Reshaping a nanobody against a DUF1905 protein

The target is a DUF1905 domain-containing protein from Actinomycetes: MDGDIGAGDTEFVFAGRVVEWRGPAPYYFVPVPDEESADIAAVAALATYGWGVIPVRARIGGTAFETSLFPKDGGYLLPLKNAVRKPEELAAGDDVRVEMEVLLRRP

The starting binder is a 117-residue nanobody, numbered sequentially along its chain: QLQLVESGGGLVQAGGSLRLSCTASGSGEVMGWFRQGPGKEREFVAVIYVIFGDTYYVDSVKGRFTISRDNAKNTLYLQMNSLKSEDTAVYYCAALVFLDFSNEEYWGKGTRVTVSS

The predicted pose of the binder on its target:
């Protein structure tokens, strides 16, 4: 626990739109909006400790999960694995509400 | 479980080069190199975000180190050029695997790099 982090600095609720990244197989993400991305960047050093990705606990609808945000193009992307995407019937283009907490690492 | 085995460490003079290799039994969504110098905490050196191919480096190695991956061999590389005494450390290959509901970190046992003046 770090005394520099106030209540709510690591907890976020936002809306986003599911996007698809094409490769040999598709991957799905929710871009984090710019305002939330800036707030996440402010605590990133306390959370990531070296990977550059930001560990999070998230919930979409009835499905809770842990994953990490990817930094991309000055912001962050929340990956959606099939085990999250399918129960919530998410497809590219869908709008979703995300509840999310950045997981801090001990120094 | 994912296994990572580093090789290529050794003694090298300042200004010299080394290439580290990491043979992996599989892949993670993020793969990278970390290092721990004498009396210091383990620190990030370089990562590759496998899905995107993007690479990121700690500022102190930018322009000198290059991370790369050979998908066919499941091998991660770190080309280290223009080595400095402060690069002396044990270098760890590492992977972050995104499971359905969690993340898992996997670490190699490390390979020692010593840069002499």
């Amino acid at each position: 626990m770090d005394g520099d982090i106030g209540a709510g600095d690591t907890e976020f609720v936002f809306a986003g739109r599911v996007v698809e990244w094409r490769g040999p197989a598709p991957y799905y993400f929710v871009p984090v909006p710019d305002e939330e991305s800036a707030d996440i960047a402010a605590v990133a050093a306390l959370a990531t400790y070296g990977w550059g990705v930001i560990p999070v606990r998230a919930r979409i609808g009835g499905t809770a999960f842990e994953t990490s945000l990817f930094p991309k193009d000055g912001g962050y992307l929340l990956p959606l694995k099939n085990a999250v995407r399918k129960p919530e019937e998410l497809a590219a283009g869908d709008d979703v509400r995300v509840e999310m907490e950045v997981l801090l690492r001990r120094p | 479980q994912l296994q990572l085995v580093e090789s290529g460490g050794g003694l090298v003079q300042a200004g010299g080069s080394l290439r580290l290799s990491c043979t992996a039994s599989g892949s993670g969504e993020v793969m990278g190199w970390f290092r721990q110098g004498p009396g210091k905490e383990r620190e990030f050196v370089a990562v590759i975000y496998v899905i995107f191919g993007d690479t990121y480096y700690v500022d102190s190695v930018k322009g000198r180190f290059t991370i790369s991956r050979d998908n066919a061999k499941n091998t991660l590389y770190l080309q280290m050029n223009s080595l400095k005494s402060e690069d002396t450390a044990v270098y760890y290959c590492a992977a972050l695997v995104f499971l359905d509901f969690s993340n898992e970190e996997y670490w190699g046992k490390g390979t020692r790099v010593t840069v002499s003046s």

The site spans a target loop from Y49 to V53, with W51 in the middle, and strands carrying the aromatic residues W21, Y27, F29 and F70. All structures and binding effects here are computed rather than measured, and may be mistaken. Each round alters the best design so far, called the parent.

Do V30E and F101P strengthen or weaken binding? Binder V30 rests against target W51, while F101 only grazes target E66. The pair is predicted to weaken binding greatly. No reliable pose emerges; burying a charge beside tryptophan or kinking the loop could each be responsible.

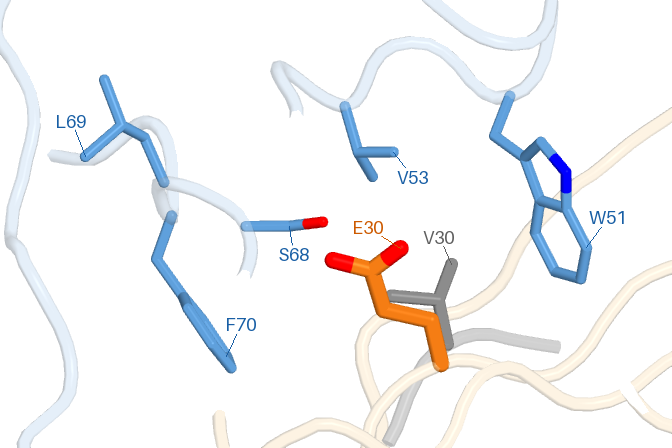
V30E near target W51, V53 and F70, with the old side chain gray, the new one orange and target residues blue. In every panel, a dashed line is a polar contact in that particular model; the text goes by what most predictions agree on, which may be fewer bonds.

How does binding shift with L96R and F98Q? Binder L96 touches target W51, and F98 touches target S68 and F70. Predicted binding shifts downward. Arginine still reaches W51, but glutamine merely brushes target K81, suggesting that polar side chains cover this surface poorly.

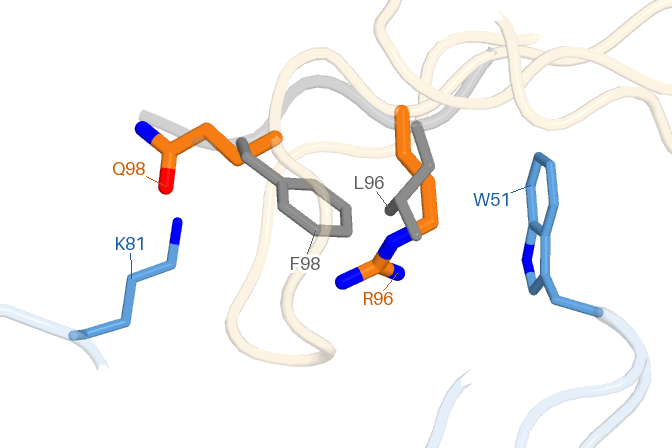
L96R and F98Q near target W51 and K81, with the old binder laid onto the new pose.

What is the verdict on Y49S with F52W? Binder Y49 hydrogen-bonds to the target's W51 backbone and touches V53, F70 and P71, while F52 sits among target W21, F29, F70, K72 and L77. Unfavourable: modelled binding goes down. Serine keeps only F70, and tryptophan loses that very contact, so either may contribute.

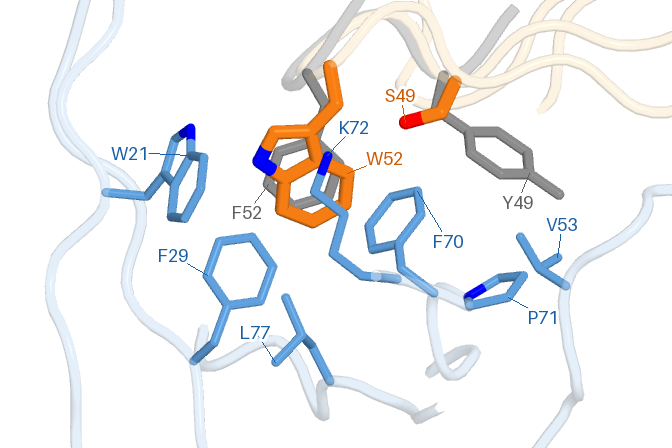
Y49S and F52W among target W21, F29, V53 and F70.

Do L96P and N103Q enhance binding? Binder L96 leans on target W51, and N103 hydrogen-bonds to target S68 and the T67 backbone. No, predicted binding falls sharply, with no dependable pose. Proline may distort the base of the binder's long loop, though its effect is not isolated.

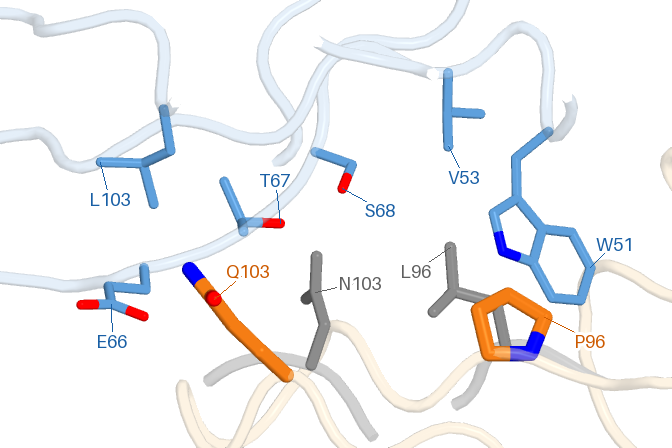
L96P and N103Q laid onto the parent's pose, near target W51, T67 and S68.

Do D54L and A94V impair binding? Binder D54 forms a salt bridge with target K72, and A94 touches target W51. Yes, computed binding is impaired. Both replacements touch the same partners, but the salt bridge and binder Y49's hydrogen bond disappear. Extra packing nearby apparently fails to compensate.

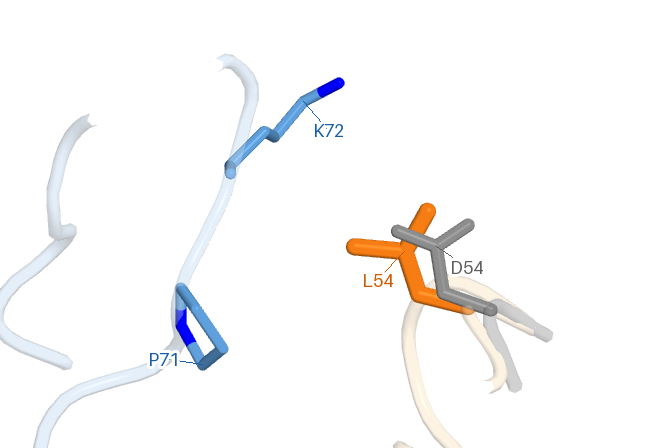
D54L beside target P71 and K72.

Does Y49R strengthen or weaken binding? This binder tyrosine bonds to the target's W51 backbone and lies against V53, F70 and P71. The substitution is predicted to strengthen binding and enters the parent. Arginine touches F70 and hydrogen-bonds to the P71 backbone, plausibly helped by its flexible reach. The gain comes even though binder D54 loses its salt bridge.

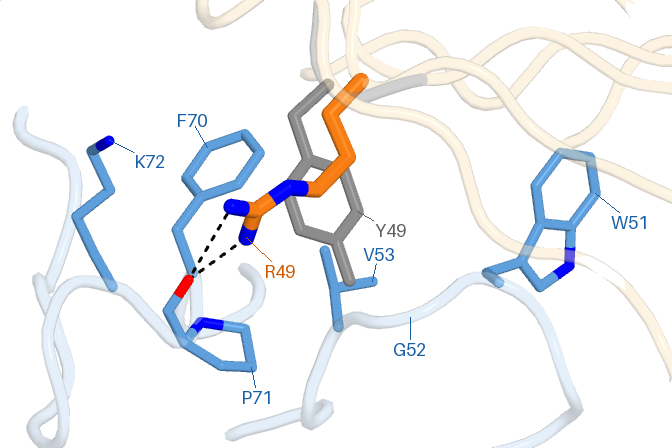
Y49R among target W51, V53, F70 and P71.

Which way does binding move with F52Q and L99D? Binder F52 contacts target W21, F29, F70 and K72, whereas L99 hardly reaches target K81. Predicted binding moves steeply downward, leaving no trustworthy pose. Removing a ring from an aromatic cluster seems the likelier cause, but the aspartate may matter too.

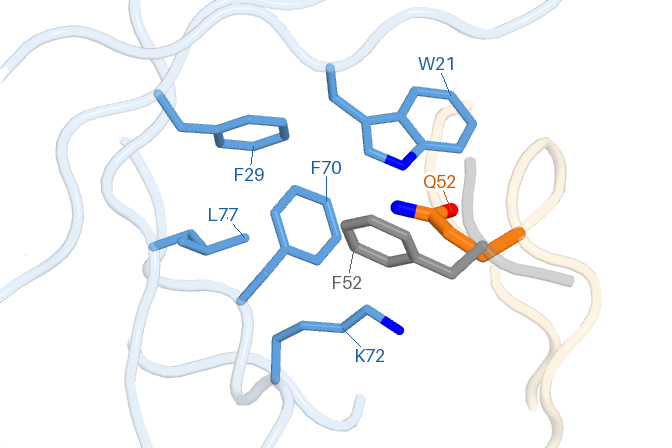
F52Q laid onto the parent's pose, near target W21, F29 and F70.

How should we judge L96G, which removes a binder side chain lying on target W51? Strongly unfavourable: predicted binding plunges, and the pose becomes uncertain. This lone substitution suggests that leucine supplies important packing, steadies the loop, or both.

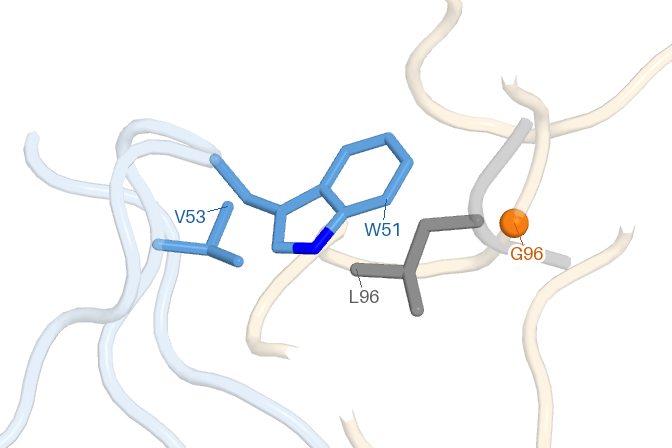
L96G laid onto the parent's pose, near target W51 and V53.

Does E29F enhance binding? Binder E29 touches target F70 and forms a salt bridge with target K81. No, it greatly reduces predicted binding. The new ring still meets F70 but cannot pair with lysine, and binder S102 loses a backbone bond to target E66. A polar residue probably suits this spot better.

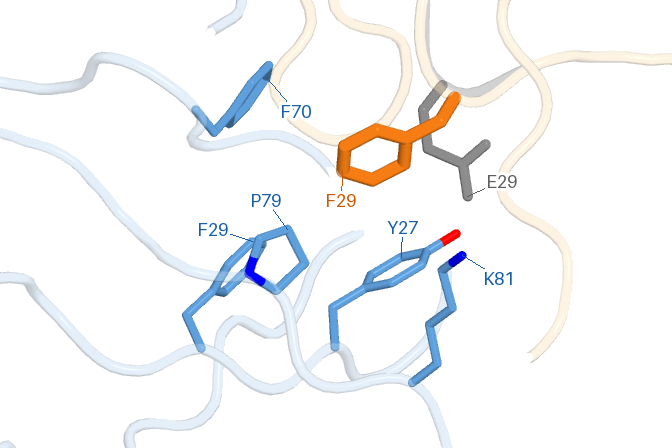
Binder E29F near target Y27, F70 and K81.

Do V47T and R49S impair binding? Binder V47 touches target W51, while R49 engages target F70 and the P71 backbone. No, predicted binding is left about intact, and the parent stays. Serine scarcely reaches F70, but threonine hydrogen-bonds to the target backbone at G50 and W51, and binder D54 regains its salt bridge. Gains and losses may cancel.

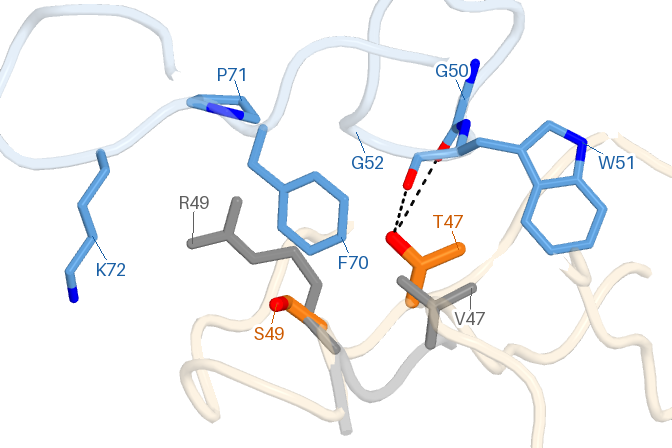
V47T and R49S near target G50, W51, F70 and P71.

Is binding stronger or weaker with F101Y? Binder F101 now lies against target F65, A83 and V84 and pairs its backbone with E66. Neither; predicted binding stays about the same, and the parent is kept. Tyrosine preserves all but the V84 contact, so its hydroxyl seems to add little.

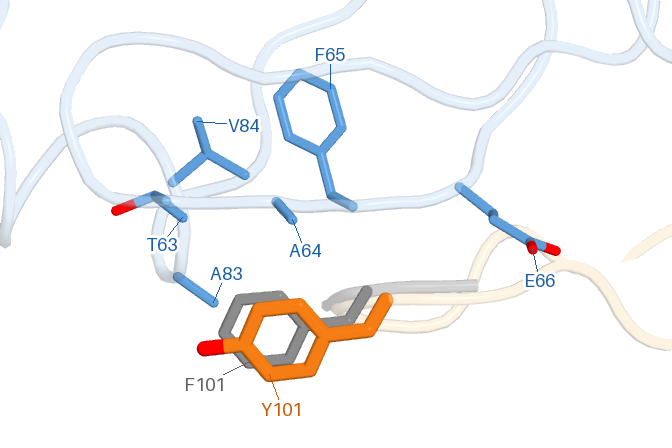
F101Y near target F65, E66, A83 and V84.

How does binding shift, if at all, with E29D and I51P? Binder E29 meets target F70 and K81, and I51 meets target W21, Y27 and F70. Predicted binding shifts upward, and both are carried forward. Aspartate retains the K81 salt bridge and hydrogen-bonds to Y27. Proline nestles against target Y27, F29 and F70, its backbone bonding to W21. These compact residues may fit the aromatic patch better, though the credit cannot be divided.

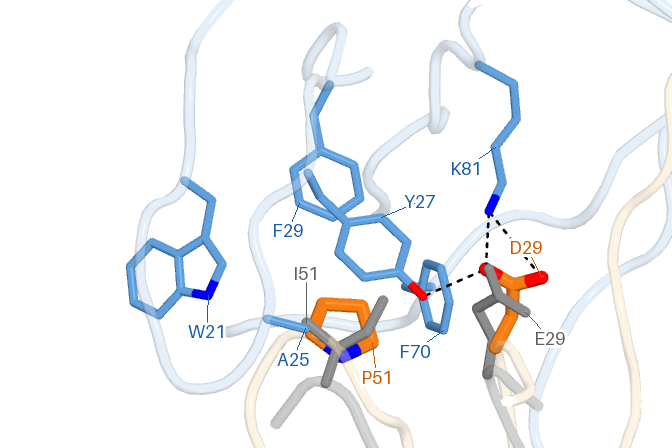
E29D and I51P among target W21, Y27, F29, F70 and K81.

What verdict does F98G earn? Binder F98 covers target S68, F70 and P79. Very unfavourable: computed binding drops far below the parent's. Glycine makes no lasting contact, probably leaving this largely nonpolar patch uncovered.

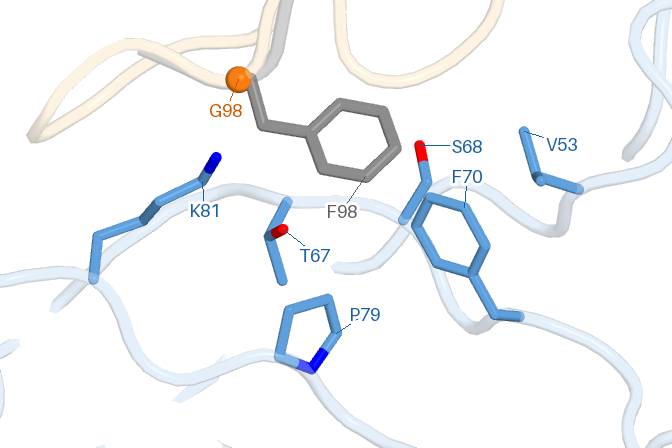
F98G near target S68, F70 and P79.

Do F98L and N103V enhance binding? Binder F98 lies on target S68, F70 and P79, while N103 hydrogen-bonds to target T67 and S68. Yes, predicted binding improves, and this becomes the parent. Leucine keeps F70 and P79 and bonds through its backbone to target K81, while valine rests on T67. Binder F101 gains target T63 and F65. Better nonpolar packing may outweigh the lost hydrogen bonds and the loss of binder D29's salt bridge.

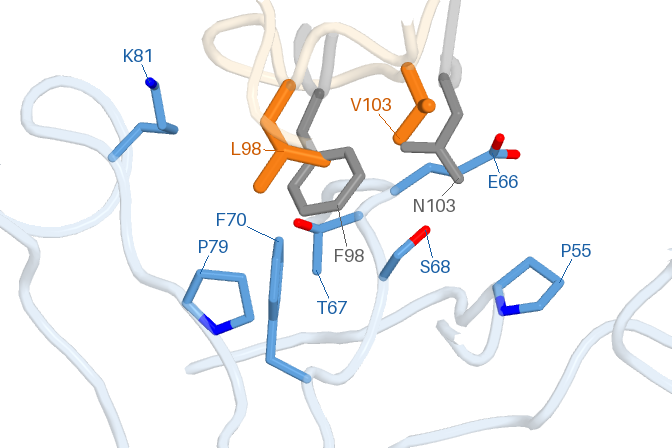
F98L and N103V near target T67, F70, P79 and K81.

Do V30I and S102K impair binding? Binder V30 touches target W51, V53 and F70, and S102 pairs its backbone with target E66. Yes, modelled binding suffers. Both replacements keep those interactions, while binder F101 loses target T63 and D29 recovers its salt bridge. The contacts offer no clear explanation.

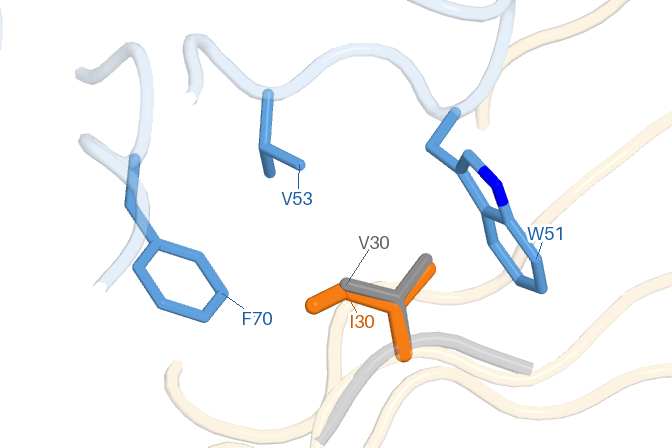
V30I among target W51, V53 and F70.

Do R49G and G53D strengthen or weaken binding? Binder R49 now bonds to the target's G52 backbone and touches V53, F70 and P71, while binder G53 has no stable partner. They are predicted to weaken it severely, and no convincing pose remains. Losing arginine's contacts or crowding a glycine position could each explain this.

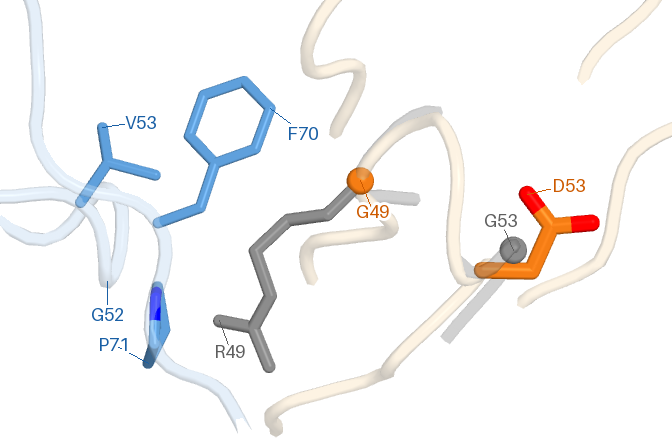
R49G and G53D laid onto the parent's pose, near target G52, V53, F70 and P71.

The best design carries E29D, Y49R, I51P, F98L and N103V, and is predicted to bind far better than the start, with a confidently modelled interface: QLQLVESGGGLVQAGGSLRLSCTASGSGDVMGWFRQGPGKEREFVAVIRVPFGDTYYVDSVKGRFTISRDNAKNTLYLQMNSLKSEDTAVYYCAALVLLDFSVEEYWGKGTRVTVSS

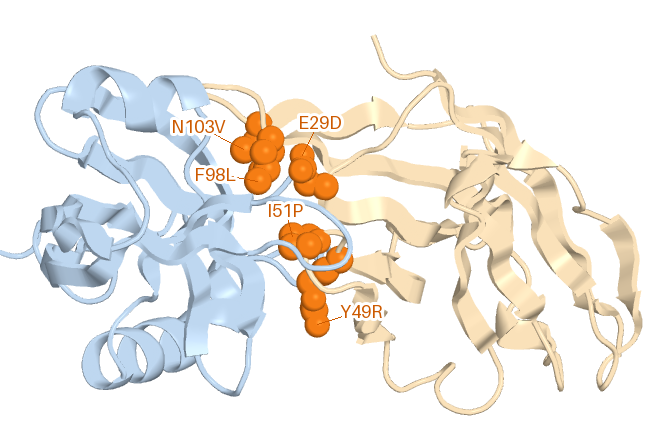
The final complex, with the target pale blue, the binder pale orange and side chains that differ from the start as orange spheres.

The predictions favour a binder that surrounds target W51, here with V30, F34, V47, A94, L96 and W107, plus a hydrogen bond from E105. They also favour nonpolar cover over the target's aromatic strands: proline at binder position 51, phenylalanine at 52, and leucine or phenylalanine at 98. Further along, the binder offers an aromatic ring at 101, backbone pairing with target E66, and valine at 103.

Among the binder's polar positions, the predictions favour an acidic residue at 29 and an arginine at 49 that reaches the target backbone, although serine there is tolerated alongside T47. Individual salt bridges appear dispensable. The clearest things to avoid are glycine at 96 or 98 and phenylalanine at 29. Paired substitutions also caution, less directly, against putting polar or charged side chains at 30, 52, 96 and 98, or proline at 96 and 101.